# Fitting a minibinder to a DUF427 domain-containing protein

The site on this DUF427 domain-containing protein poses a problem of mixed chemistry. Its loops and strands set aromatic rings and prolines among histidines and charged side chains, so a binder must cover greasy surfaces while accommodating polar groups that would otherwise face water.

Target sequence: MSKSPGHQQWPEHKVQEQHLDQRVQVEINDEVVTESNDVIKVDEDHCPSRYYFPRSDVRMDKLEQSPATTKCPFKGAAHYYHLNLGDKKFEDAVWTYEEPYEEHRELKDRLAFYDDKFPDIHIELGYQE

Starting minibinder, 67 residues long: QQRRRRRQRQREERAKLRYFGFLFIEFLKALNRKLEQGKITKEEAKEELEETLKNMEEWMKDYRPNQ

Structure prediction before any mutation:
């Protein structure tokens, strides 16, 4: 497991992970695609918050593997899924880090949703109930 | 449809440039502080700048904003 070259080169750049105590729901066009109480919130400098869900809580039957891959200097190589709901397809709307850098090992295999790119994707945080 | 996708790509390009712009500014400020404090030589600063530019060019190729 490799250390992040980004954190080595920019030691003051923050990528903070927080296990949430709240239930979090992802809803797309009134359909719930995940609901979890095991979510990691990531706050990275100059980025919107991201929410990372365990695969066991995500409707994996709605995900189609994409050939797309990207690199984050801090978190690692990202792999993408298309999200299919009815006759709508949200291309590369979901990503995962299969081999994150050491500093972010808890994100391994979790799924995150591109709600800033796709307005139909709504992430809702619940109050404690 | 195509007009909306073109605007989205333009937003993503701007977001990518903004993100790496912040990283570059942070680097330059740190580099300047080291020079003012006498912690590195001009030659060492040049080497650090060249390495950082090379690394940033590589990362920018495969980066998508805000992931």
């Amino acid at each position: 497991m490799s250390k992040s070259p980004g954190h080595q080169q920019w030691p003051e750049h923050k990528v903070q992970e927080q296990h949430l105590d709240q239930r979090v729901q992802v809803e797309i066009n009134d359909e719930v695609v995940t609901e979890s109480n095991d979510v990691i919130k990531v706050d990275e400098d100059h980025c919107p918050s991201r929410y990372y869900f365990p695969r066991s809580d995500v409707r994996m039957d709605k995900l189609e593997q994409s050939p797309a891959t990207t690199k984050c200097p801090f978190k690692g190589a990202a792999h993408y899924y298309h999200l299919n709901l009815g006759d709508k397809k949200f291309e590369d709307a979901v990503w995962t880090y299969e081999e994150p850098y050491e500093e972010h090992r808890e994100l391994k295999d979790r799924l995150a949703f591109y709600d800033d790119k796709f307005p139909d994707i709504h992430i809702e945080l619940g109050y404690q109930e | 449809q195509q007009r909306r996708r073109r605007r989205q790509r333009q937003r993503e390009e701007r977001a990518k440039l903004r993100y790496f712009g912040f990283l570059f500014i942070e680097f330059l400020k740190a580099l300047n502080r080291k020079l003012e404090q006498g912690k590195i030589t001009k030659e060492e600063a040049k080497e650090e700048l060249e390495e950082t530019l090379k690394n940033m060019e590589e990362w920018m190729k495969d980066y998508r904003p805000n992931q």

The binder met the site with two helices and a C-terminal loop. Each candidate was made from the best design so far, called the parent sequence, and compared with it. All structures and binding outcomes here were computed predictions, not measurements.

## 1. Tyr19Arg and Phe22Lys

After Tyr19Arg and Phe22Lys, predicted binding was far looser. In the binder's first helix, Tyr19 had hydrogen-bonded to target Glu44 and rested against Cys47, while binder Phe22 lay against target His46. The candidate could not be placed reliably on the target. Trading rings for flexible, charged chains may have removed important packing, but neither mutation could be blamed alone.

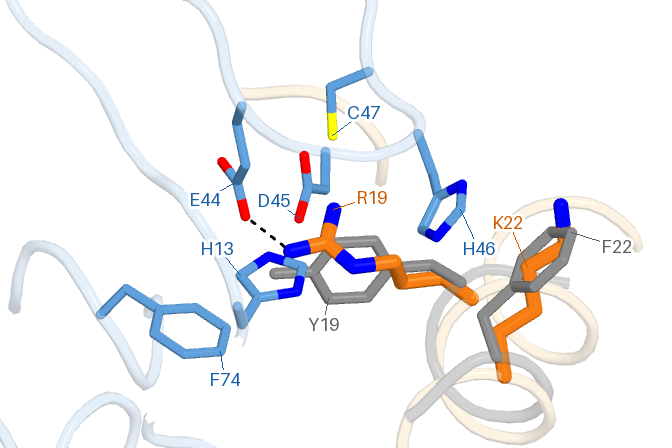
Tyr19Arg and Phe22Lys near target Glu44, His46 and Cys47, with old side chains gray, new ones orange and target residues blue. These views use one predicted model apiece and draw its polar contacts as dashes; the description keeps to bonds found in a majority of the models.

## 2. Tyr19Trp

This candidate carried Tyr19Trp, and its predicted affinity worsened. Tryptophan reached target His46, Cys47, Pro73 and Phe74 but gave up tyrosine's contacts with Glu44. Its larger double ring may have fitted this space less comfortably, despite touching new neighbors.

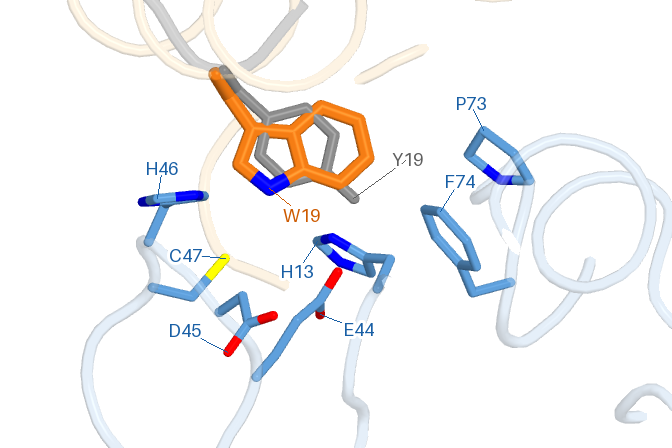
Tyr19Trp among target Glu44, His46, Cys47, Pro73 and Phe74.

## 3. Asp62Asn

Asp62Asn made essentially no change to modeled binding. At the end of the binder's second helix, asparagine lost aspartate's packing against target Lys71 but kept the hydrogen bond between their backbones. That bond needs no side-chain charge, which may explain the tolerance. The parent sequence kept Asp62.

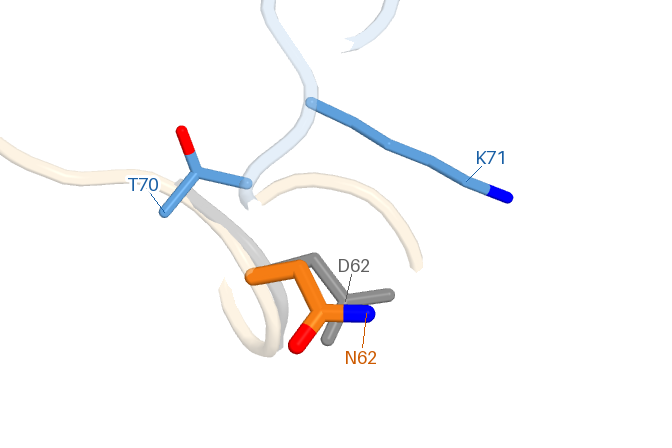
Asp62Asn beside target Thr70 and Lys71.

## 4. Leu23Lys

When it came to Leu23Lys, predicted binding got much worse. Leu23, in the binder's first helix, had nestled among target Trp10, His13 and Phe74, with a backbone hydrogen bond to Trp10. Lysine left no dependable bound arrangement. Burying a charge among those rings would probably cost much of its hydration and return little.

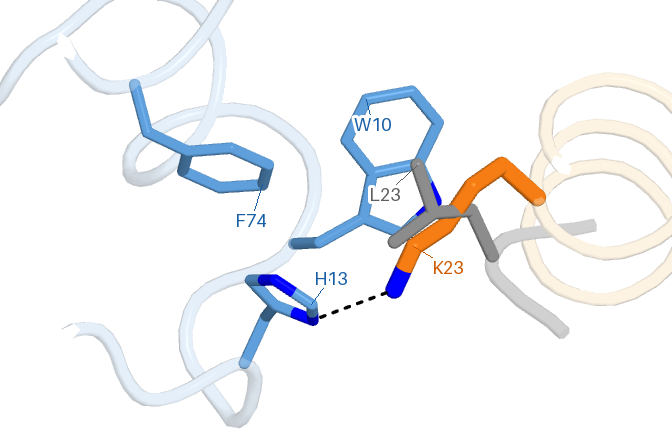
Leu23Lys facing target Trp10, His13 and Phe74.

## 5. Tyr19Phe

After Tyr19Phe, the binder was predicted to hold more tightly. Removing the hydroxyl sacrificed the hydrogen bond to target Glu44, but the ring still lay against Glu44 and Cys47 and now met His13 and Phe74 too. Better aromatic packing plausibly outweighed the lost bond. Farther away, binder Arg64 gained contact with target Tyr114, and the backbone of binder Gln67 bonded to target Tyr52. This candidate became the parent sequence.

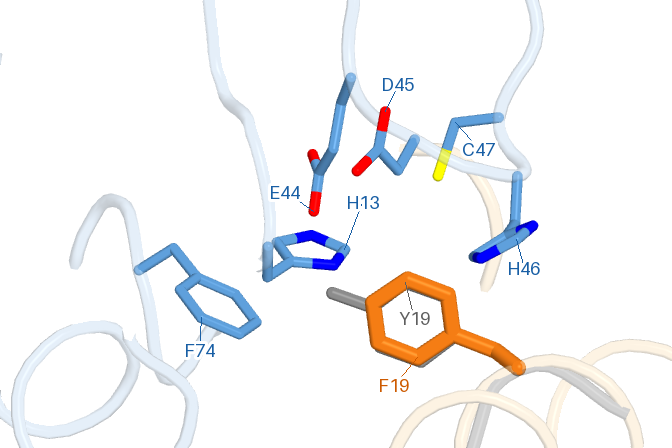
Tyr19Phe among target His13, Glu44, Cys47 and Phe74.

## 6. Leu23Val and Met56His

Leu23Val and Met56His came together, and computed affinity fell sharply. Binder Leu23 and Met56 had both leaned on target Trp10, one from each helix, and the candidate had no trustworthy placement. Valine's shorter reach or histidine's polarity could have spoiled this hydrophobic patch, but their effects were inseparable.

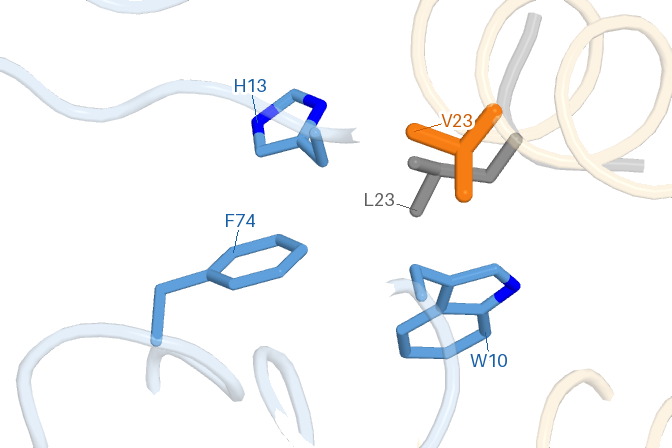
Leu23Val beside target Trp10, His13 and Phe74.

## 7. Phe24Tyr

Phe24Tyr yielded a binder of about the same predicted strength. This first-helix phenylalanine had only grazed target Trp10, and tyrosine made no lasting contact with the target. The added hydroxyl apparently had little to gain or disturb, and it was not retained.

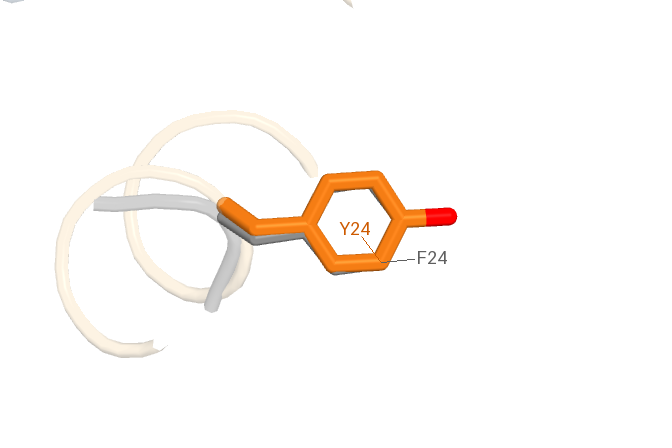
Phe24Tyr, with no target residue near enough to be drawn.

## 8. Phe20Gln

With Phe20Gln, modeled binding got far worse. Phe20, in the binder's first helix, had merely brushed target Pro73, and glutamine found no steady partner, so local contacts hardly explained the drop. The damage may have been indirect: binder Phe19 lost target Phe74, and binder Arg64 lost target Tyr80 and its salt bridge to Asp92, although binder Asn66 gained contacts.

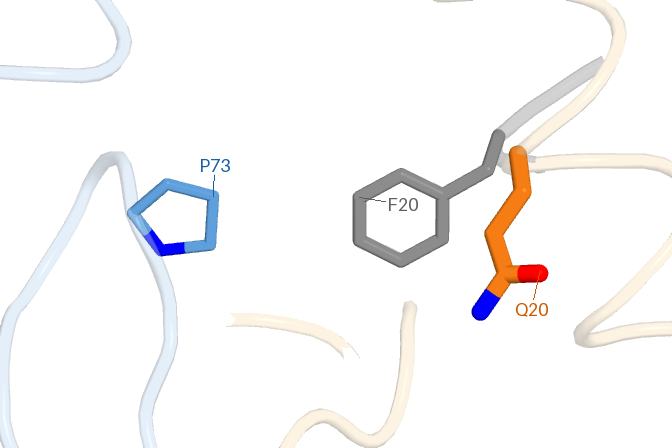
Phe20Gln near target Pro73.

## 9. Arg64Gln

After Arg64Gln, the binder was expected to bind much as before. This loop position lost its salt bridge to target Asp92 and its packing against Tyr80, but stayed against Thr70 and Tyr114 and added a hydrogen bond to the latter. The exchange may have roughly balanced, and the parent sequence stood.

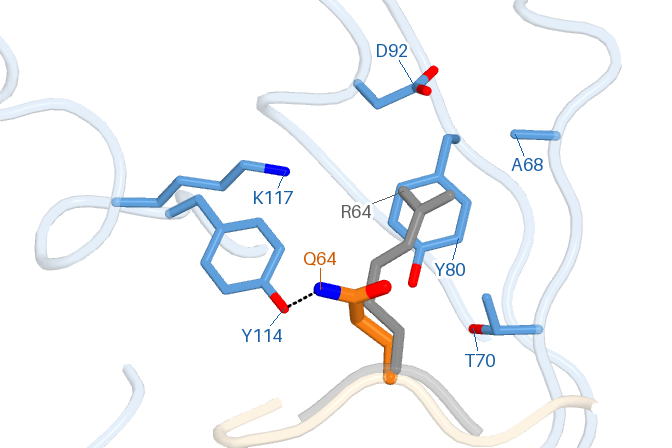
Arg64Gln among target Thr70, Tyr80, Asp92 and Tyr114.

## 10. Phe22Arg and Leu23Thr

This candidate combined Phe22Arg and Leu23Thr, and predicted affinity worsened greatly. The original first-helix pair had covered target His46, Trp10, His13 and Phe74, whereas the new pair gave no credible complex. Charged and small polar side chains probably suited these rings poorly, though each mutation's share was unknown.

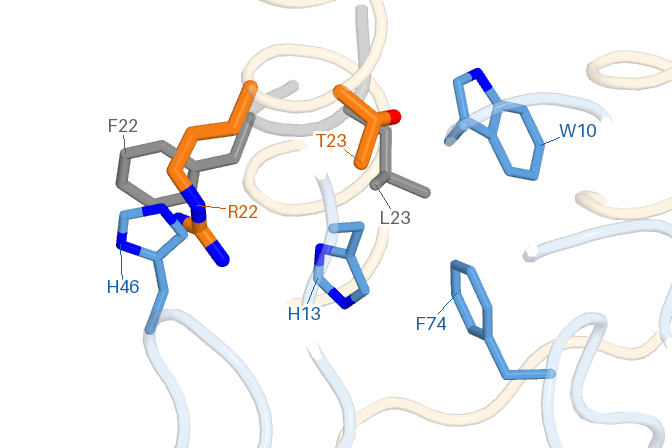
Phe22Arg and Leu23Thr near target Trp10, His13, His46 and Phe74.

## 11. Glu12Pro

Glu12Pro gave a weaker predicted binder. Binder Glu12 had formed a salt bridge with target Lys117, while proline held no stable target contact. Proline also lacks the backbone hydrogen that helices use for bonding, so it may have both removed an attraction and unsettled the first helix.

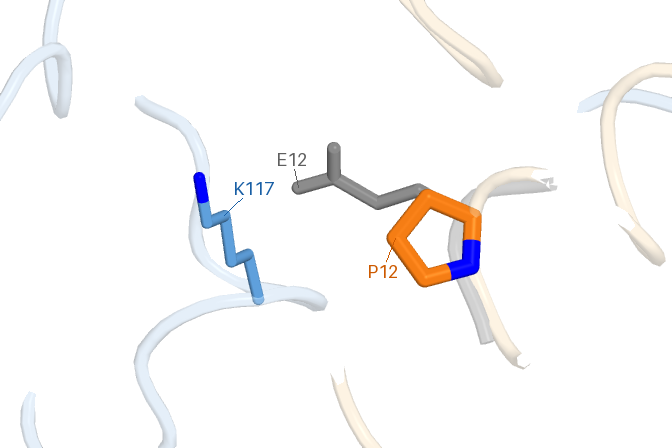
Binder Glu12Pro opposite target Lys117.

## 12. Phe22Tyr and Arg64His

As for Phe22Tyr with Arg64His, computed binding stayed about where it was. Binder Tyr22 kept the contact with target His46 and added packing and a hydrogen bond to His13. Binder His64 bonded to target Tyr114 but lost Tyr80 and the Asp92 salt bridge. The mutations may have been individually neutral or may have offset each other. Neither was carried forward.

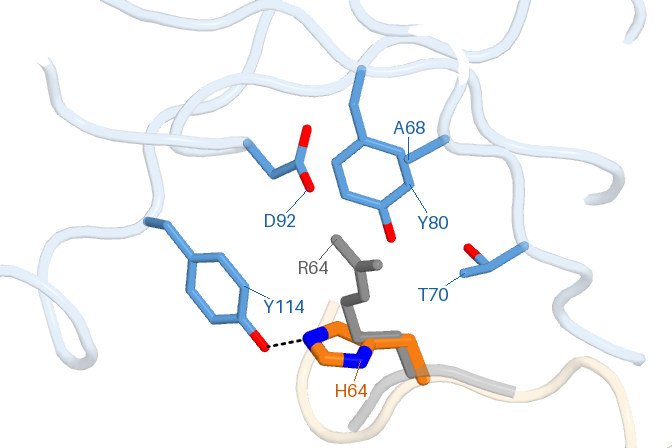
Arg64His among target Thr70, Tyr80, Asp92 and Tyr114.

## 13. Gln67His

After Gln67His, predicted binding was looser. The binder's last residue kept hydrogen bonds to target Thr70, Lys75 and Tyr80 and gained one to Tyr97, but lost its packing against Trp95 and its backbone bond to Tyr52. Binder Asn66 also lost its bond to target Asp116. The rigid ring may have seated the tail less well.

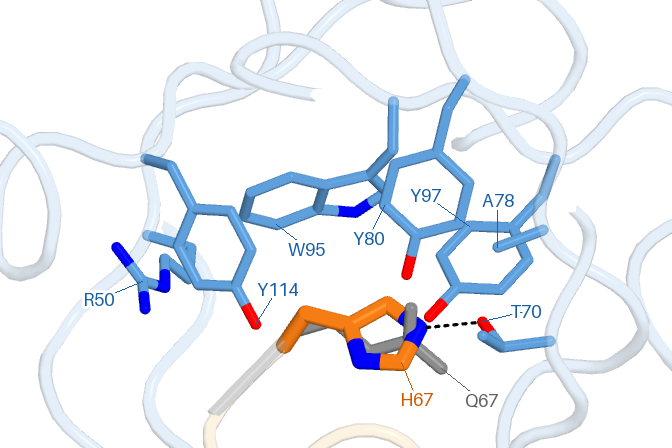
Gln67His near target Thr70, Tyr80, Trp95 and Tyr97.

## 14. Asn55Ile

The next mutation was Asn55Ile, and modeled affinity improved. In the second helix, asparagine had hydrogen-bonded to target Gln9, which isoleucine only skimmed, so the local change did not explain the gain. The benefit may have arisen elsewhere. Binder Arg18 bonded to the backbone of target His46, while binder Glu26 left the like-charged target Asp45, met target Trp10 and bonded to the backbone of target Glu12. Ile55 joined Phe19 in the parent sequence.

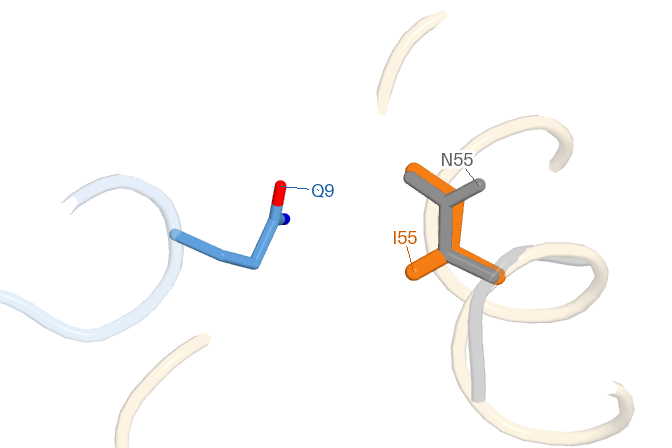
Asn55Ile beside target Gln9.

## 15. Phe19Asn

Phe19Asn produced a far poorer binder in the prediction. The ring had lain against target His13, Cys47 and Phe74, whereas asparagine scarcely reached Cys47. A short polar amide probably left this space underfilled. The contacts recently gained by binder Arg18 and Glu26 also disappeared, though Glu26 found other partners.

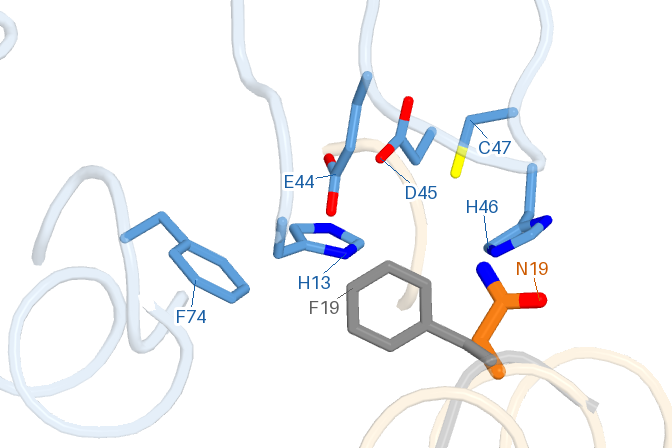
Phe19Asn among target His13, Cys47 and Phe74.

## 16. Asn66Gly and Gln67Val

With Asn66Gly and Gln67Val, predicted binding got better. Binder Gly66 kept the backbone hydrogen bond to target Arg50 while giving up Pro48 and Asp116. Binder Val67 lost glutamine's bonds to target Tyr52, Thr70 and Tyr80, but its backbone bonded to Lys75 and Tyr97, and it packed against Tyr80 and Tyr114 as well as Trp95. Glycine's flexibility may have let a compact hydrophobic residue settle among these rings, although neither mutation was tested alone. Both entered the parent sequence.

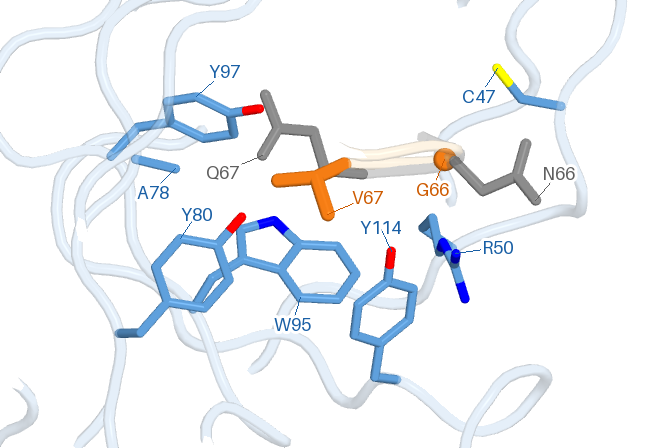
Asn66Gly and Gln67Val near target Arg50, Tyr80, Trp95, Tyr97 and Tyr114.

## 17. Phe19Gln

After Phe19Gln, the binder was expected to hold far more loosely. Glutamine made only glancing contact with target His13 and the stretch from Glu44 to Cys47, and it missed Phe74. New packing by the binder's second helix did not compensate. Since the longer amide also fared badly, the missing feature was probably the broad nonpolar ring and not simply reach.

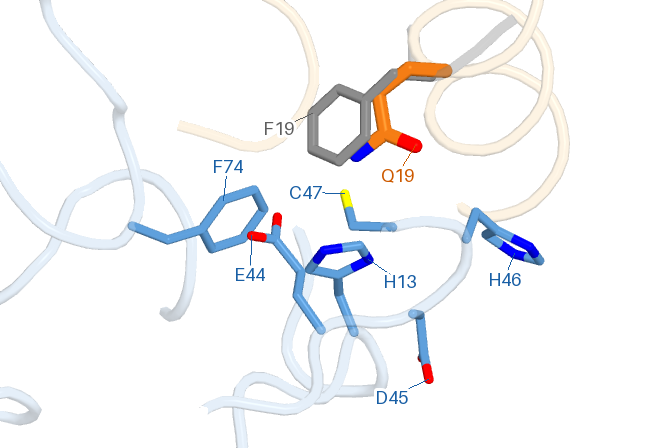
Phe19Gln among target His13, Glu44, Cys47 and Phe74.

## 18. Asp62Glu

This candidate carried Asp62Glu, and predicted affinity was roughly maintained. Glutamate preserved both the packing and the backbone hydrogen bond with target Lys71, again suggesting that the main chain mattered most here. The parent sequence was unchanged.

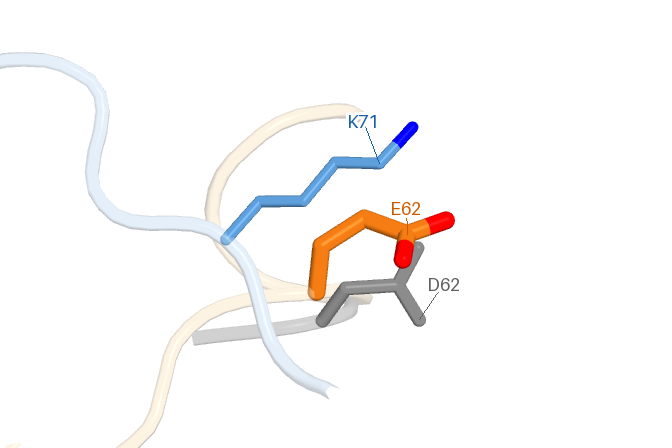
Asp62Glu beside target Lys71.

## The resulting design and what the target favors

The best design was candidate 16, carrying Tyr19Phe, Asn55Ile, Asn66Gly and Gln67Val. It was predicted to bind far better than the start, with a confidently modeled interface.

Final sequence: QQRRRRRQRQREERAKLRFFGFLFIEFLKALNRKLEQGKITKEEAKEELEETLKIMEEWMKDYRPGV

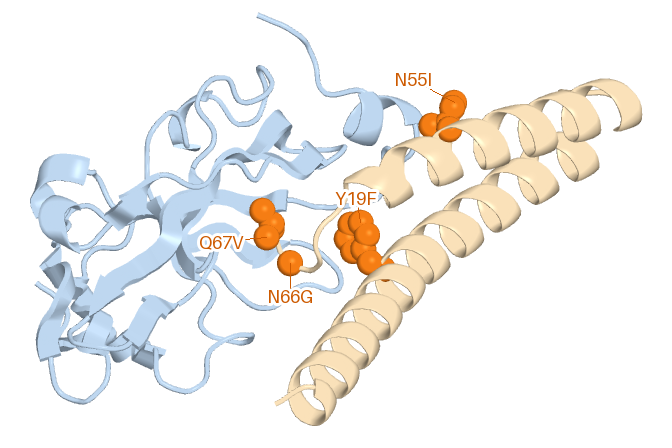
The whole final complex, with the target pale blue, the binder pale orange and side chains that differ from the start as orange spheres.

The predictions favored a hydrophobic face on the binder's first helix. Position 19 did best with phenylalanine against target His13, Cys47 and Phe74, ahead of tyrosine and the bulkier tryptophan. Position 23 favored leucine among target Trp10, His13 and Phe74, and binder Phe20 mattered despite its light contact. Rings at binder position 22 covered target His46, and binder Met56 covered target Trp10, though both positions changed only alongside others.

Beyond that face, the predictions favored isoleucine at binder position 55 and a glycine-valine ending that offered backbone hydrogen bonds and nonpolar contact with target Tyr80, Trp95 and Tyr114. Binder positions 24, 62 and 64 tolerated the substitutions tried. The changes to avoid in the binder, by these predictions, were polar amides at 19 or 20, lysine at 23, histidine at 67, and proline in place of the salt-bridging Glu12.